# Reading a nanobody interface on an arginine phosphatase

The target is a low molecular weight protein arginine phosphatase from Eubacteriales, and the binder is a 125-residue nanobody.

Target sequence: MKVMFICTGNICRSAMAHRMLEKRVKDLNRDDIEVYSCGVFAYNGDEPTNQGIEVMKNYAVDLKAHRATNIHNSNIEDMDIILCATTSHKNNVINMYPDLEEKIFTIKEYVGYNKEDLDIADPWGLSTKVYENCAEEIDDCVEKIIDKI

Starting nanobody: QVQLQESGGGLVQAGGSLRLSCAASGGTVIIAIMGWFRQAPGKEREFVAASRVFEGNTYYADSVRGRFTISRDNAKNTVYLEMNSLKPEDTAVYYCAAGRRGKGYFDEPEQYNFWGQGTQVTVSS

Backbone model:
Amino acid sequence: MKVMFICTGNICRSAMAHRMLEKRVKDLNRDDIEVYSCGVFAYNGDEPTNQGIEVMKNYAVDLKAHRATNIHNSNIEDMDIILCATTSHKNNVINMYPDLEEKIFTIKEYVGYNKEDLDIADPWGLSTKVYENCAEEIDDCVEKIIDKI
Amino acid sequence: QVQLQESGGGLVQAGGSLRLSCAASGGTVIIAIMGWFRQAPGKEREFVAASRVFEGNTYYADSVRGRFTISRDNAKNTVYLEMNSLKPEDTAVYYCAAGRRGKGYFDEPEQYNFWGQGTQVTVSS
């Protein structure tokens, strides 16, 4: 099973989600699950933010090794499940890849959040505390994703 | 080579209003944030306001919150700063800035890759 996370730059939300799920998959010996990520407006090879690197230490994730991928340089068409950070990302990806619509969800939608609460706010440029809150929200989602796949 | 051109500065009496504009042109870099900094004589350049291009949040320095409004016209690659209830302390050169998505904080100059030449705002008492 191939799962892809998507956000804007692939250096904050989708980077954290990617590496958190990847770690869980490895810790559970789920060799049947492959995790990918990209960004709609990413620059290939961009490094993650310092705040994200710091916060991910609390989850035993070495985010420093993560490198961004632009959606147009990705293997998105091979994915079984596509999980976007926000409803806006979801709609944008459907417009680019309409044949994939049935595979495209927001992260929070996929795991059963209410329709009024389907977006993960962008922590980019903000404090480590904002990243901590974002990471807690993503960790909750990742826990539910692993139970569902 | 992204180029930024400010306009709209000038002299205004305290309590007055000005609207600054900044047009971005050229280059192939996807701009992720645009904002305004200012520098008064003898002081360091300080953050005024910023607008993220994607997911549309705006941010303000405490000294201008409630008086200044930043907005964007994505079709024209233009950012605006509407400055109301101006005070003599707002006298400075105002610089437009733009950046790609990077590692820093929105209120730090290092987040911004491209800078305008500045426009003078003078608020008389």
């Amino acid at each position: 099973m191939k799962v892809m996370f998507i956000c804007t730059g692939n250096i904050c939300r989708s980077a954290m989600a990617h590496r958190m799920l990847e770690k869980r998959v490895k810790d559970l010996n789920r060799d049947d699950i492959e995790v990918y990520s990209c960004g709609v407006f990413a620059y290939n090879g961009d490094e993650p933010t310092n705040q994200g690197i710091e916060v991910m230490k609390n989850y035993a994730v070495d985010l420093k090794a993560h490198r961004a991928t632009n959606i147009h340089n990705s293997n998105i068409e091979d994915m079984d499940i596509i999980l976007c950070a926000t409803t806006s990302h979801k709609n944008n990806v459907i417009n680019m890849y309409p044949d994939l619509e049935e595979k495209i969800f927001t992260i929070k939608e996929y795991v059963g959040y209410n329709k009024e609460d389907l977006d993960i706010a962008d922590p980019w440029g903000l404090s480590t505390k904002v990243y901590e809150n974002c990471a807690e929200e993503i960790d909750d989602c990742v826990e539910k994703i692993i139970d569902k796949i | 080579q992204v180029q930024l051109q400010e306009s709209g500065g000038g002299l205004v009496q305290a309590g007055g209003s000005l609207r600054l504009s900044c047009a971005a042109s050229g280059g192939t870099v996807i701009i992720a944030i645009m904002g305004w900094f200012r520098q008064a004589p003898g002081k360091e350049r300080e953050f005024v306001a910023a607008s993220r291009v994607f997911e549309g949040n705006t941010y303000y320095a405490d000294s201008v919150r409630g008086r200044f409004t930043i907005s964007r016209d994505n079709a024209k690659n233009t950012v605006y700063l509407e400055m109301n209830s101006l005070k003599p302390e707002d006298t400075a050169v105002y610089y437009c800035a733009a950046g790609r998505r990077g590692k820093g904080y929105f209120d730090e100059p290092e987040q911004y890759n491209f800078w305008g030449q500045g426009t003078q705002v003078t608020v008389s008492s």

Residues are numbered sequentially along each chain, without an antibody numbering scheme. Every structure here, and every gain, loss or lack of change, is a computed estimate rather than a measurement.

The starting design sets all three CDR loops against a site made mostly of target loops. The target's Trp124 is surrounded by binder residues, including Ala32 and Ile33 from CDR1. In CDR2, Arg52 and Glu55 form salt bridges with the target's Asp122 and Arg13, respectively. CDR3 stretches across the site, from the target's Tyr43 and Asp46 to its Leu126.

Each mutant is compared with the parent, meaning the best design up to that point.

## Around the target's Tyr43, Trp124 and Leu126

I30F, in CDR1, comes out behind in the prediction. The binder's Ile30 makes a backbone hydrogen bond to the target's Tyr43. Phenylalanine trades it for side-chain contact with the target's Phe41 and Tyr43, while the binder's Phe54 picks up the target's Ser88, His89 and Asn92. The larger ring may shift the loops, and the added contact does not pay off.

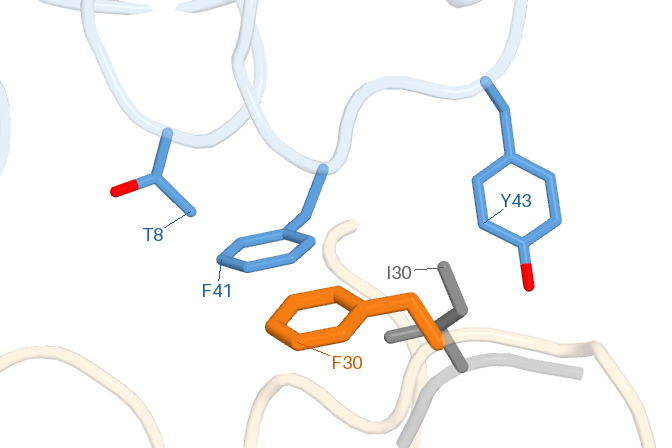
I30F near the target's Thr8, Phe41 and Tyr43, with the old side chain in gray, the new one in orange and target residues in blue. Throughout, dashed lines are the polar contacts of just the one model drawn; the text counts only contacts that most of the models share.

With Q111W, in CDR3, predicted affinity decreases sharply. The binder's Gln111 rests against the target's Trp124, whereas the mutant cannot be placed on the target with confidence. A second tryptophan may be too bulky for such a crowded spot, though there is no reliable structure to show it.

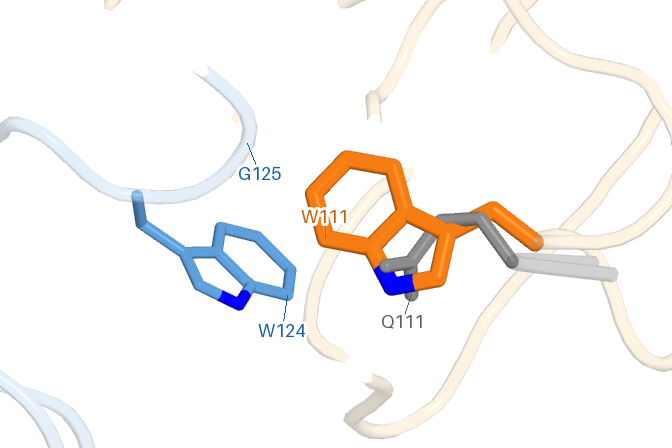
Q111W beside the target's Trp124 and Gly125.

Y59F, in CDR2, is predicted to be beneficial. Both rings lie against the target's Leu126, and removing the hydroxyl plausibly makes a better match for that nonpolar side chain. CDR3 adjusts too: the binder's Tyr105 and Phe106 leave Leu126, and Phe106 gives up a backbone hydrogen bond to the target's Gly125 while gaining contact with Trp124. The binder's Lys103 also reaches the target's Thr49. This mutant becomes the parent.

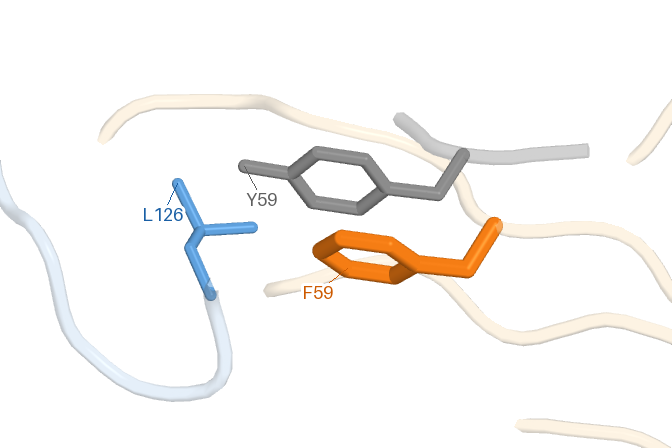
Y59F next to the target's Leu126.

## Facing the target's Gln51 and Trp124

Y105D, in CDR3, falls far behind in the prediction. The binder's Tyr105 leans on the target's helical Gln51, and with aspartate the model finds no dependable binding arrangement. A short, charged side chain probably cannot replace the broad surface of the ring.

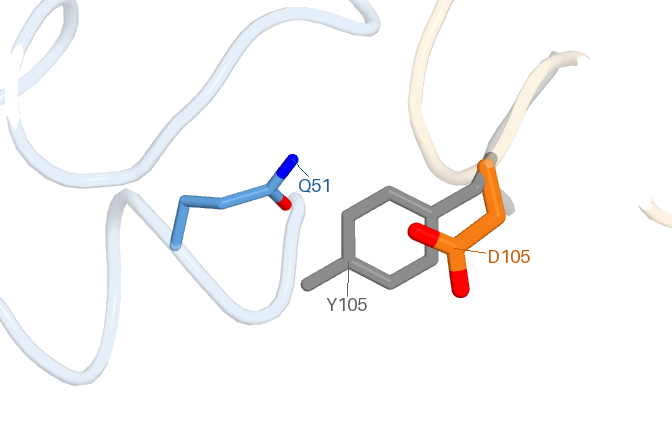
Y105D laid onto the parent's pose, with the target's Gln51.

G102M is predicted to be strongly deleterious. The binder's Gly102, in CDR3, hydrogen-bonds through its backbone to the target's Trp124, and methionine leaves the position of the whole nanobody uncertain. A backbone this close to the target may have no room for a side chain.

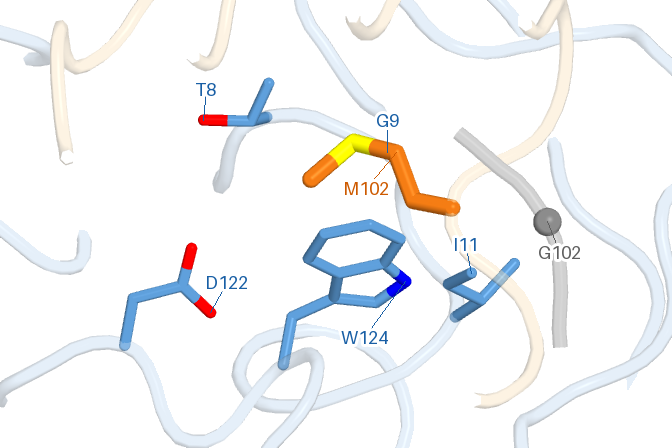
G102M among the target's Thr8, Gly9, Ile11, Asp122 and Trp124.

Predicted affinity also drops steeply with I33R, in CDR1. Arginine still touches the target's Trp124, as isoleucine does, but the binder's Tyr105 loses the target's Gln51. Although arginine can stack on aromatic rings, here it gains no salt bridge, so the likely cost is a charge placed where a compact hydrophobe fits.

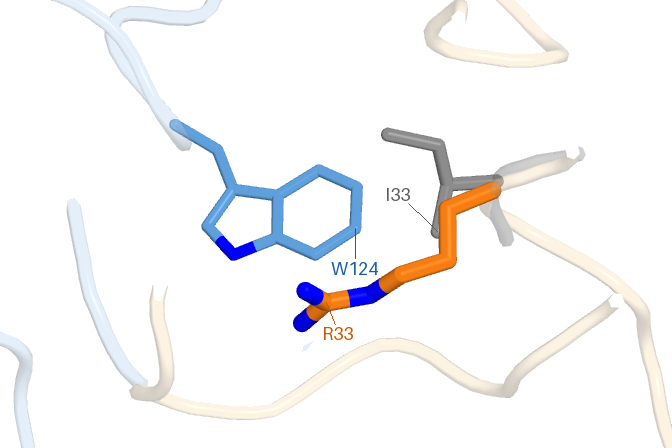
I33R beside the target's Trp124.

G102A comes out far behind in the prediction as well. In place of glycine's backbone bond to the target's Trp124, there is again no trustworthy complex to inspect. Since even a methyl group is poorly tolerated, the binder's position 102 seems to need either the minimal size of glycine or the backbone angles it allows.

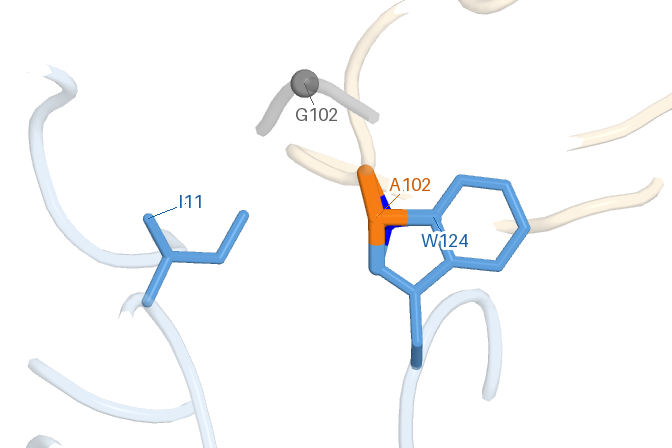
G102A near the target's Ile11 and Trp124.

## CDR2 across the site

E55Y brings a large decrease in predicted affinity. The binder's Glu55 hydrogen-bonds to the target's Thr8 and pairs with Arg13, while sitting against the like-charged Asp122. Tyrosine would remove that repulsion, but it also removes the salt bridge and adds bulk, and the mutant has no convincing docked position. The carboxylate appears to be worth its awkward neighbor, as one might expect in a site built for negatively charged phosphate.

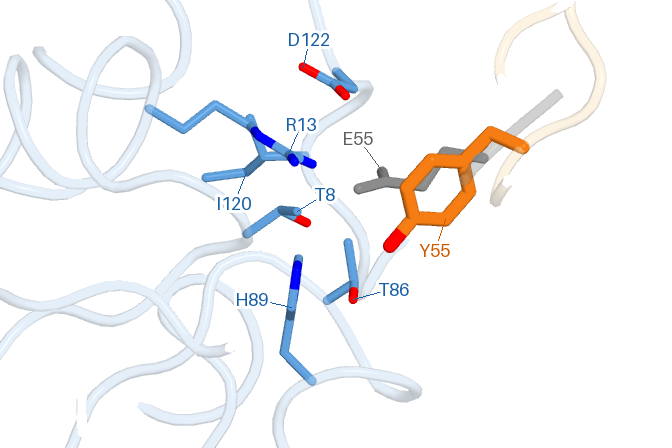
E55Y laid onto the parent's pose, with the target's Thr8, Arg13, Thr86, His89, Ile120 and Asp122.

F59M is predicted to be deleterious. Methionine only grazes the target's Leu126, where phenylalanine makes firm contact. The binder's Phe106 regains Leu126 and its backbone bond to the target's Gly125, and the binder's Lys103 shifts from the target's Thr49 to lie against Glu47. Hydrophobicity alone seems insufficient at position 59, where a flat, rigid ring may cover the leucine better than a flexible chain.

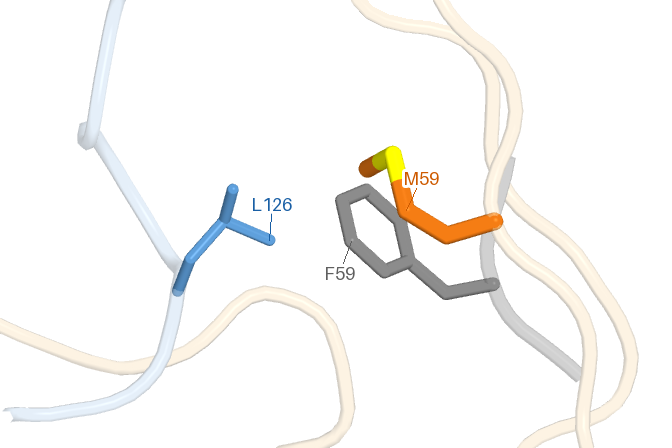
F59M next to the target's Leu126.

The F54V mutant also trails the parent in the prediction. The binder's Phe54 meets the target's Phe41, but valine makes no lasting contact with the target. The loss spreads through CDR2: Glu55 drops its bonds to the target's Thr8 and Arg13, and Arg52 no longer nestles against the target's Asp122. The ring may therefore help hold its polar neighbors in position.

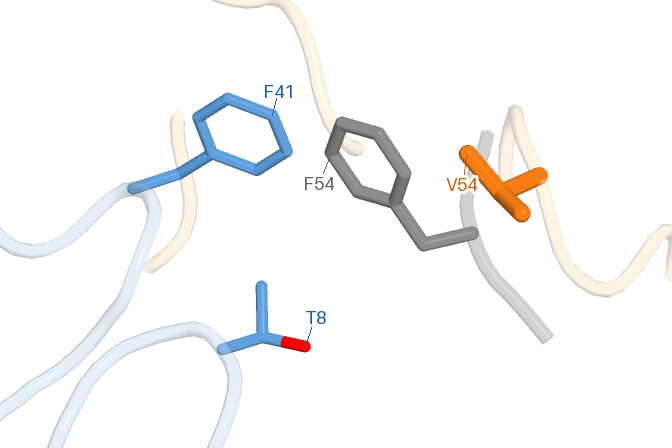
F54V near the target's Thr8 and Phe41.

## CDR3 by the target's Ile11 and Thr49

R101Y, in CDR3, comes out ahead in the prediction. The binder's Arg101 lies against the target's Thr8, Ile11 and Trp124 and forms a salt bridge with Asp122, but it is also near the positive Arg13. Tyrosine keeps that packing, adds the target's Gly9 and hydrogen-bonds to Asp122, although the binder's Tyr105 slips off the target's Gln51. A neutral ring with a polar tip plausibly fills the pocket and satisfies the aspartate without repelling Arg13. The mutation joins Y59F in the parent.

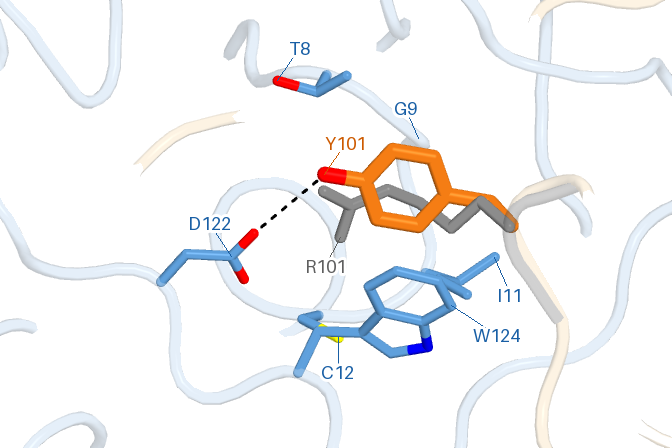
R101Y among the target's Thr8, Gly9, Ile11, Cys12, Asp122 and Trp124.

With K103G, predicted affinity increases. The binder's Lys103 has a salt bridge to the target's Glu47 and contact with Thr49, whereas glycine merely brushes the target's Thr49 and Trp124. The contacts do not explain the gain. Possibly the salt bridge is worth little in competition with water, and glycine lets CDR3 settle more easily. The parent is now Y59F + R101Y + K103G.

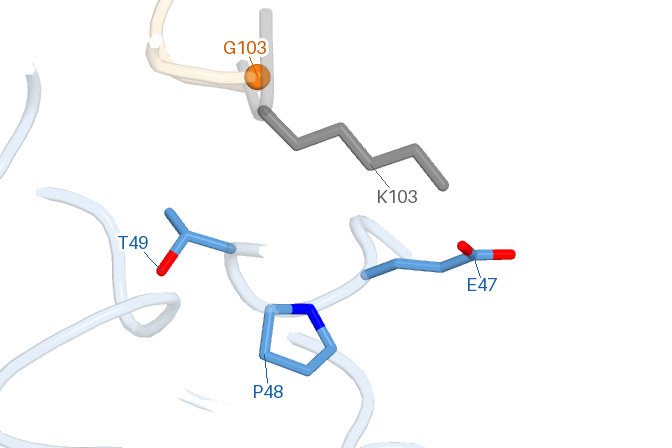
K103G beside the target's Glu47, Pro48 and Thr49.

## Aromatic rings at the target's Leu126, Phe41 and Asp122

F59Y, which restores the starting residue, is predicted to be strongly deleterious. Either ring touches the target's Leu126. With tyrosine, the binder's Tyr105 and Phe106 return to that leucine, and Phe106 recovers its backbone bond to the target's Gly125. These extra contacts do not account for the outcome, but the preference for phenylalanine now holds in two backgrounds, consistent with a hydroxyl being unwelcome here.

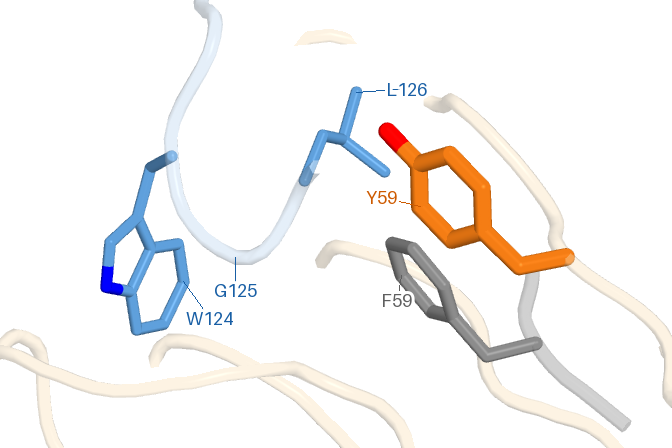
F59Y with the target's Trp124, Gly125 and Leu126.

F54Y lands far behind the parent in the prediction. Tyrosine preserves this CDR2 position's contacts with the target's Thr8 and Phe41, yet the binder's Tyr101 loses its hydrogen bond to the target's Asp122. The new hydroxyl finds no partner on the target and may nudge the binder out of alignment. Together with the valine result, this suggests a need for a ring that is both large and nonpolar.

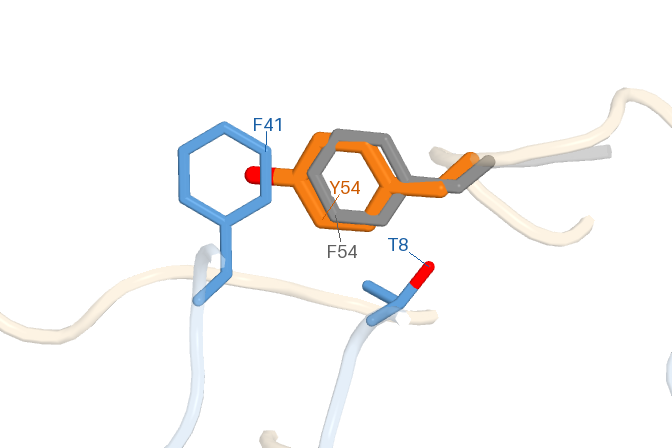
F54Y near the target's Thr8 and Phe41.

Y101A causes a steep fall in predicted affinity. The binder's Tyr101 fills the space bounded by the target's Thr8, Gly9, Ile11 and Trp124 and bonds to Asp122. Alanine only skims the target's Ile11, Asp46 and Trp124, and the return of the binder's Tyr105 and Phe106 to the target's Leu126 does not compensate. Alanine is as neutral as tyrosine, so removing arginine's charge is apparently not enough: the pocket also needs filling.

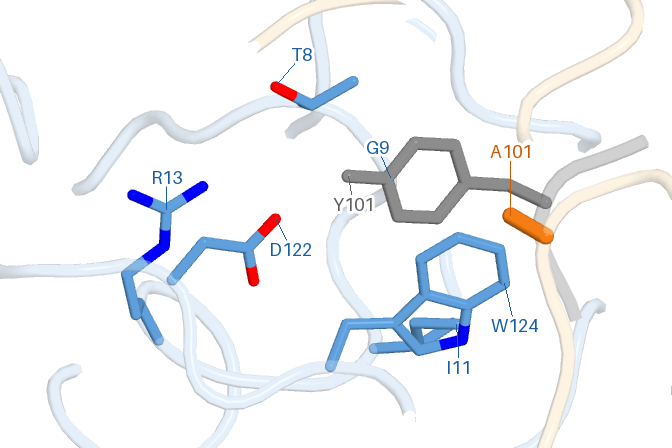
Y101A among the target's Thr8, Gly9, Ile11, Arg13, Asp122 and Trp124.

## Across the target's Tyr43, Asp122 and Gln51

I30F, this time on the triple-mutant parent, is predicted to be highly deleterious. The binder's Ile30 now rests on the target's Phe41. Phenylalanine contacts the target's Tyr43 instead, and the bond between the binder's Tyr101 and the target's Asp122 disappears. In both backgrounds, the bigger side chain seems to disturb the fit beyond its own position.

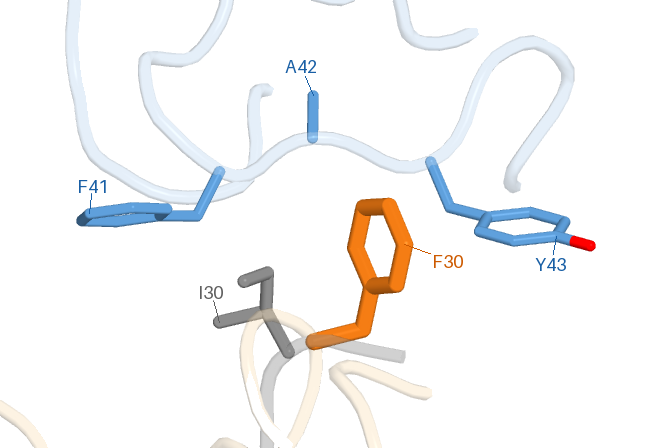
I30F beside the target's Phe41, Ala42 and Tyr43.

With R52N, in CDR2, predicted affinity decreases greatly. The binder's Arg52 lies along the target's Asp122 and Trp124, hydrogen-bonds to the backbone of both and forms a salt bridge with the aspartate. Asparagine manages only a hydrogen bond to Asp122, though the binder's Phe106 regains its backbone bond to the target's Gly125. The shorter, neutral side chain probably lacks both the reach and the charge to grip this loop.

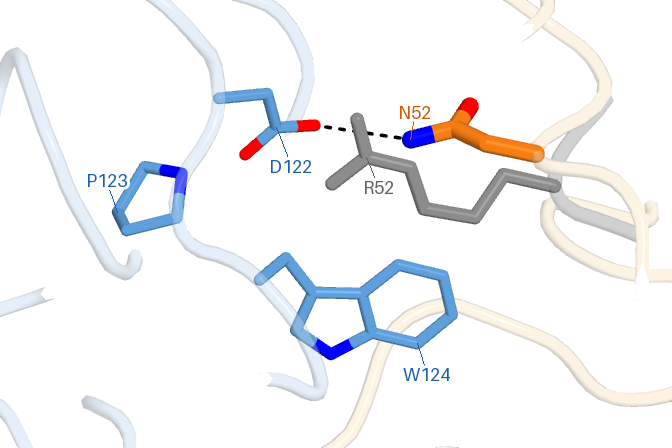
R52N with the target's Asp122, Pro123 and Trp124.

Y105W, in CDR3, comes out far behind in the prediction. In this parent the binder's Tyr105 is back against the target's Gln51, and tryptophan keeps that contact. Once more, however, the binder's Tyr101 loses its hydrogen bond to the target's Asp122. The wider ring may displace CDR3, which would mean that tyrosine supplies the surface that aspartate lacks without the excess bulk of tryptophan.

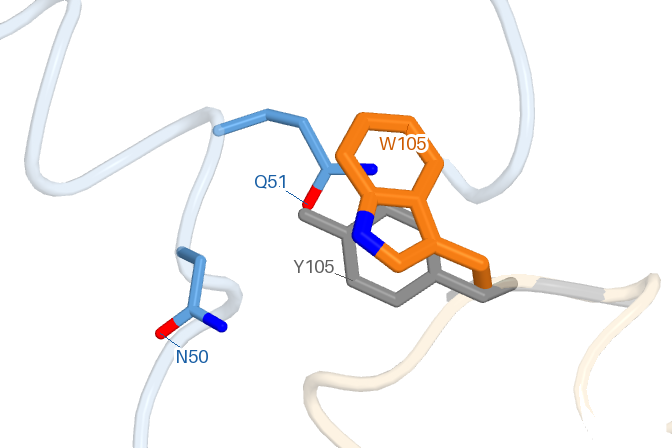
Y105W beside the target's Asn50 and Gln51.

## What this target wants from a binder

The best design overall is Y59F + R101Y + K103G. It comes out far ahead of the starting nanobody in the prediction, with a confidently modelled interface.

Final nanobody: QVQLQESGGGLVQAGGSLRLSCAASGGTVIIAIMGWFRQAPGKEREFVAASRVFEGNTFYADSVRGRFTISRDNAKNTVYLEMNSLKPEDTAVYYCAAGRYGGGYFDEPEQYNFWGQGTQVTVSS

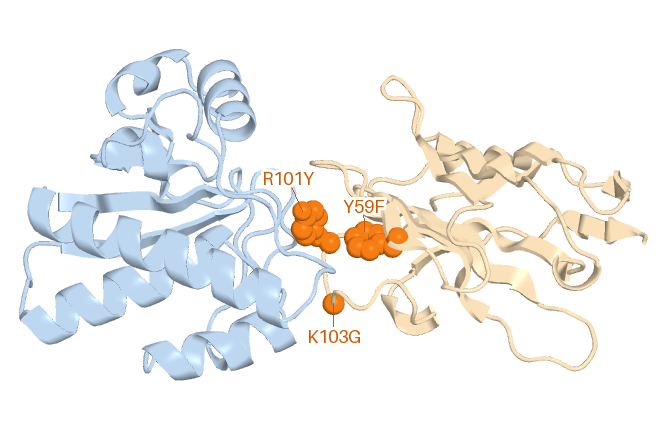
The whole final complex, with the target in pale blue, the binder in pale orange and the side chains that differ from the start as orange spheres.

The predictions favor a binder organized around the target's Asp122 and Trp124. Arginine at binder position 52 holds that loop through charge and backbone bonds, while tyrosine at 101 fills the adjoining pocket and bonds to the aspartate. Glutamate at 55 answers the target's Arg13. Against Trp124, the preferred binder residues are isoleucine at 33, glycine at 102 and glutamine at 111.

Around this core, the predictions favor phenylalanine at binder positions 54 and 59, facing the target's Phe41 and Leu126. They also prefer isoleucine at 30, tyrosine at 105 against the target's Gln51, and glycine over lysine at 103, even at the cost of a salt bridge.

The changes they disfavor on the binder are a hydroxyl or a loss of the ring at 54 or 59, a side chain at 102, added bulk at 30, 105 or 111, and the charged replacements tried at 33 and 105. Extra contacts at the rim are a poor guide here, since several mutants gain them and still fall behind in the prediction. Keeping the bonds to the target's Asp122 and Arg13 intact appears to matter more.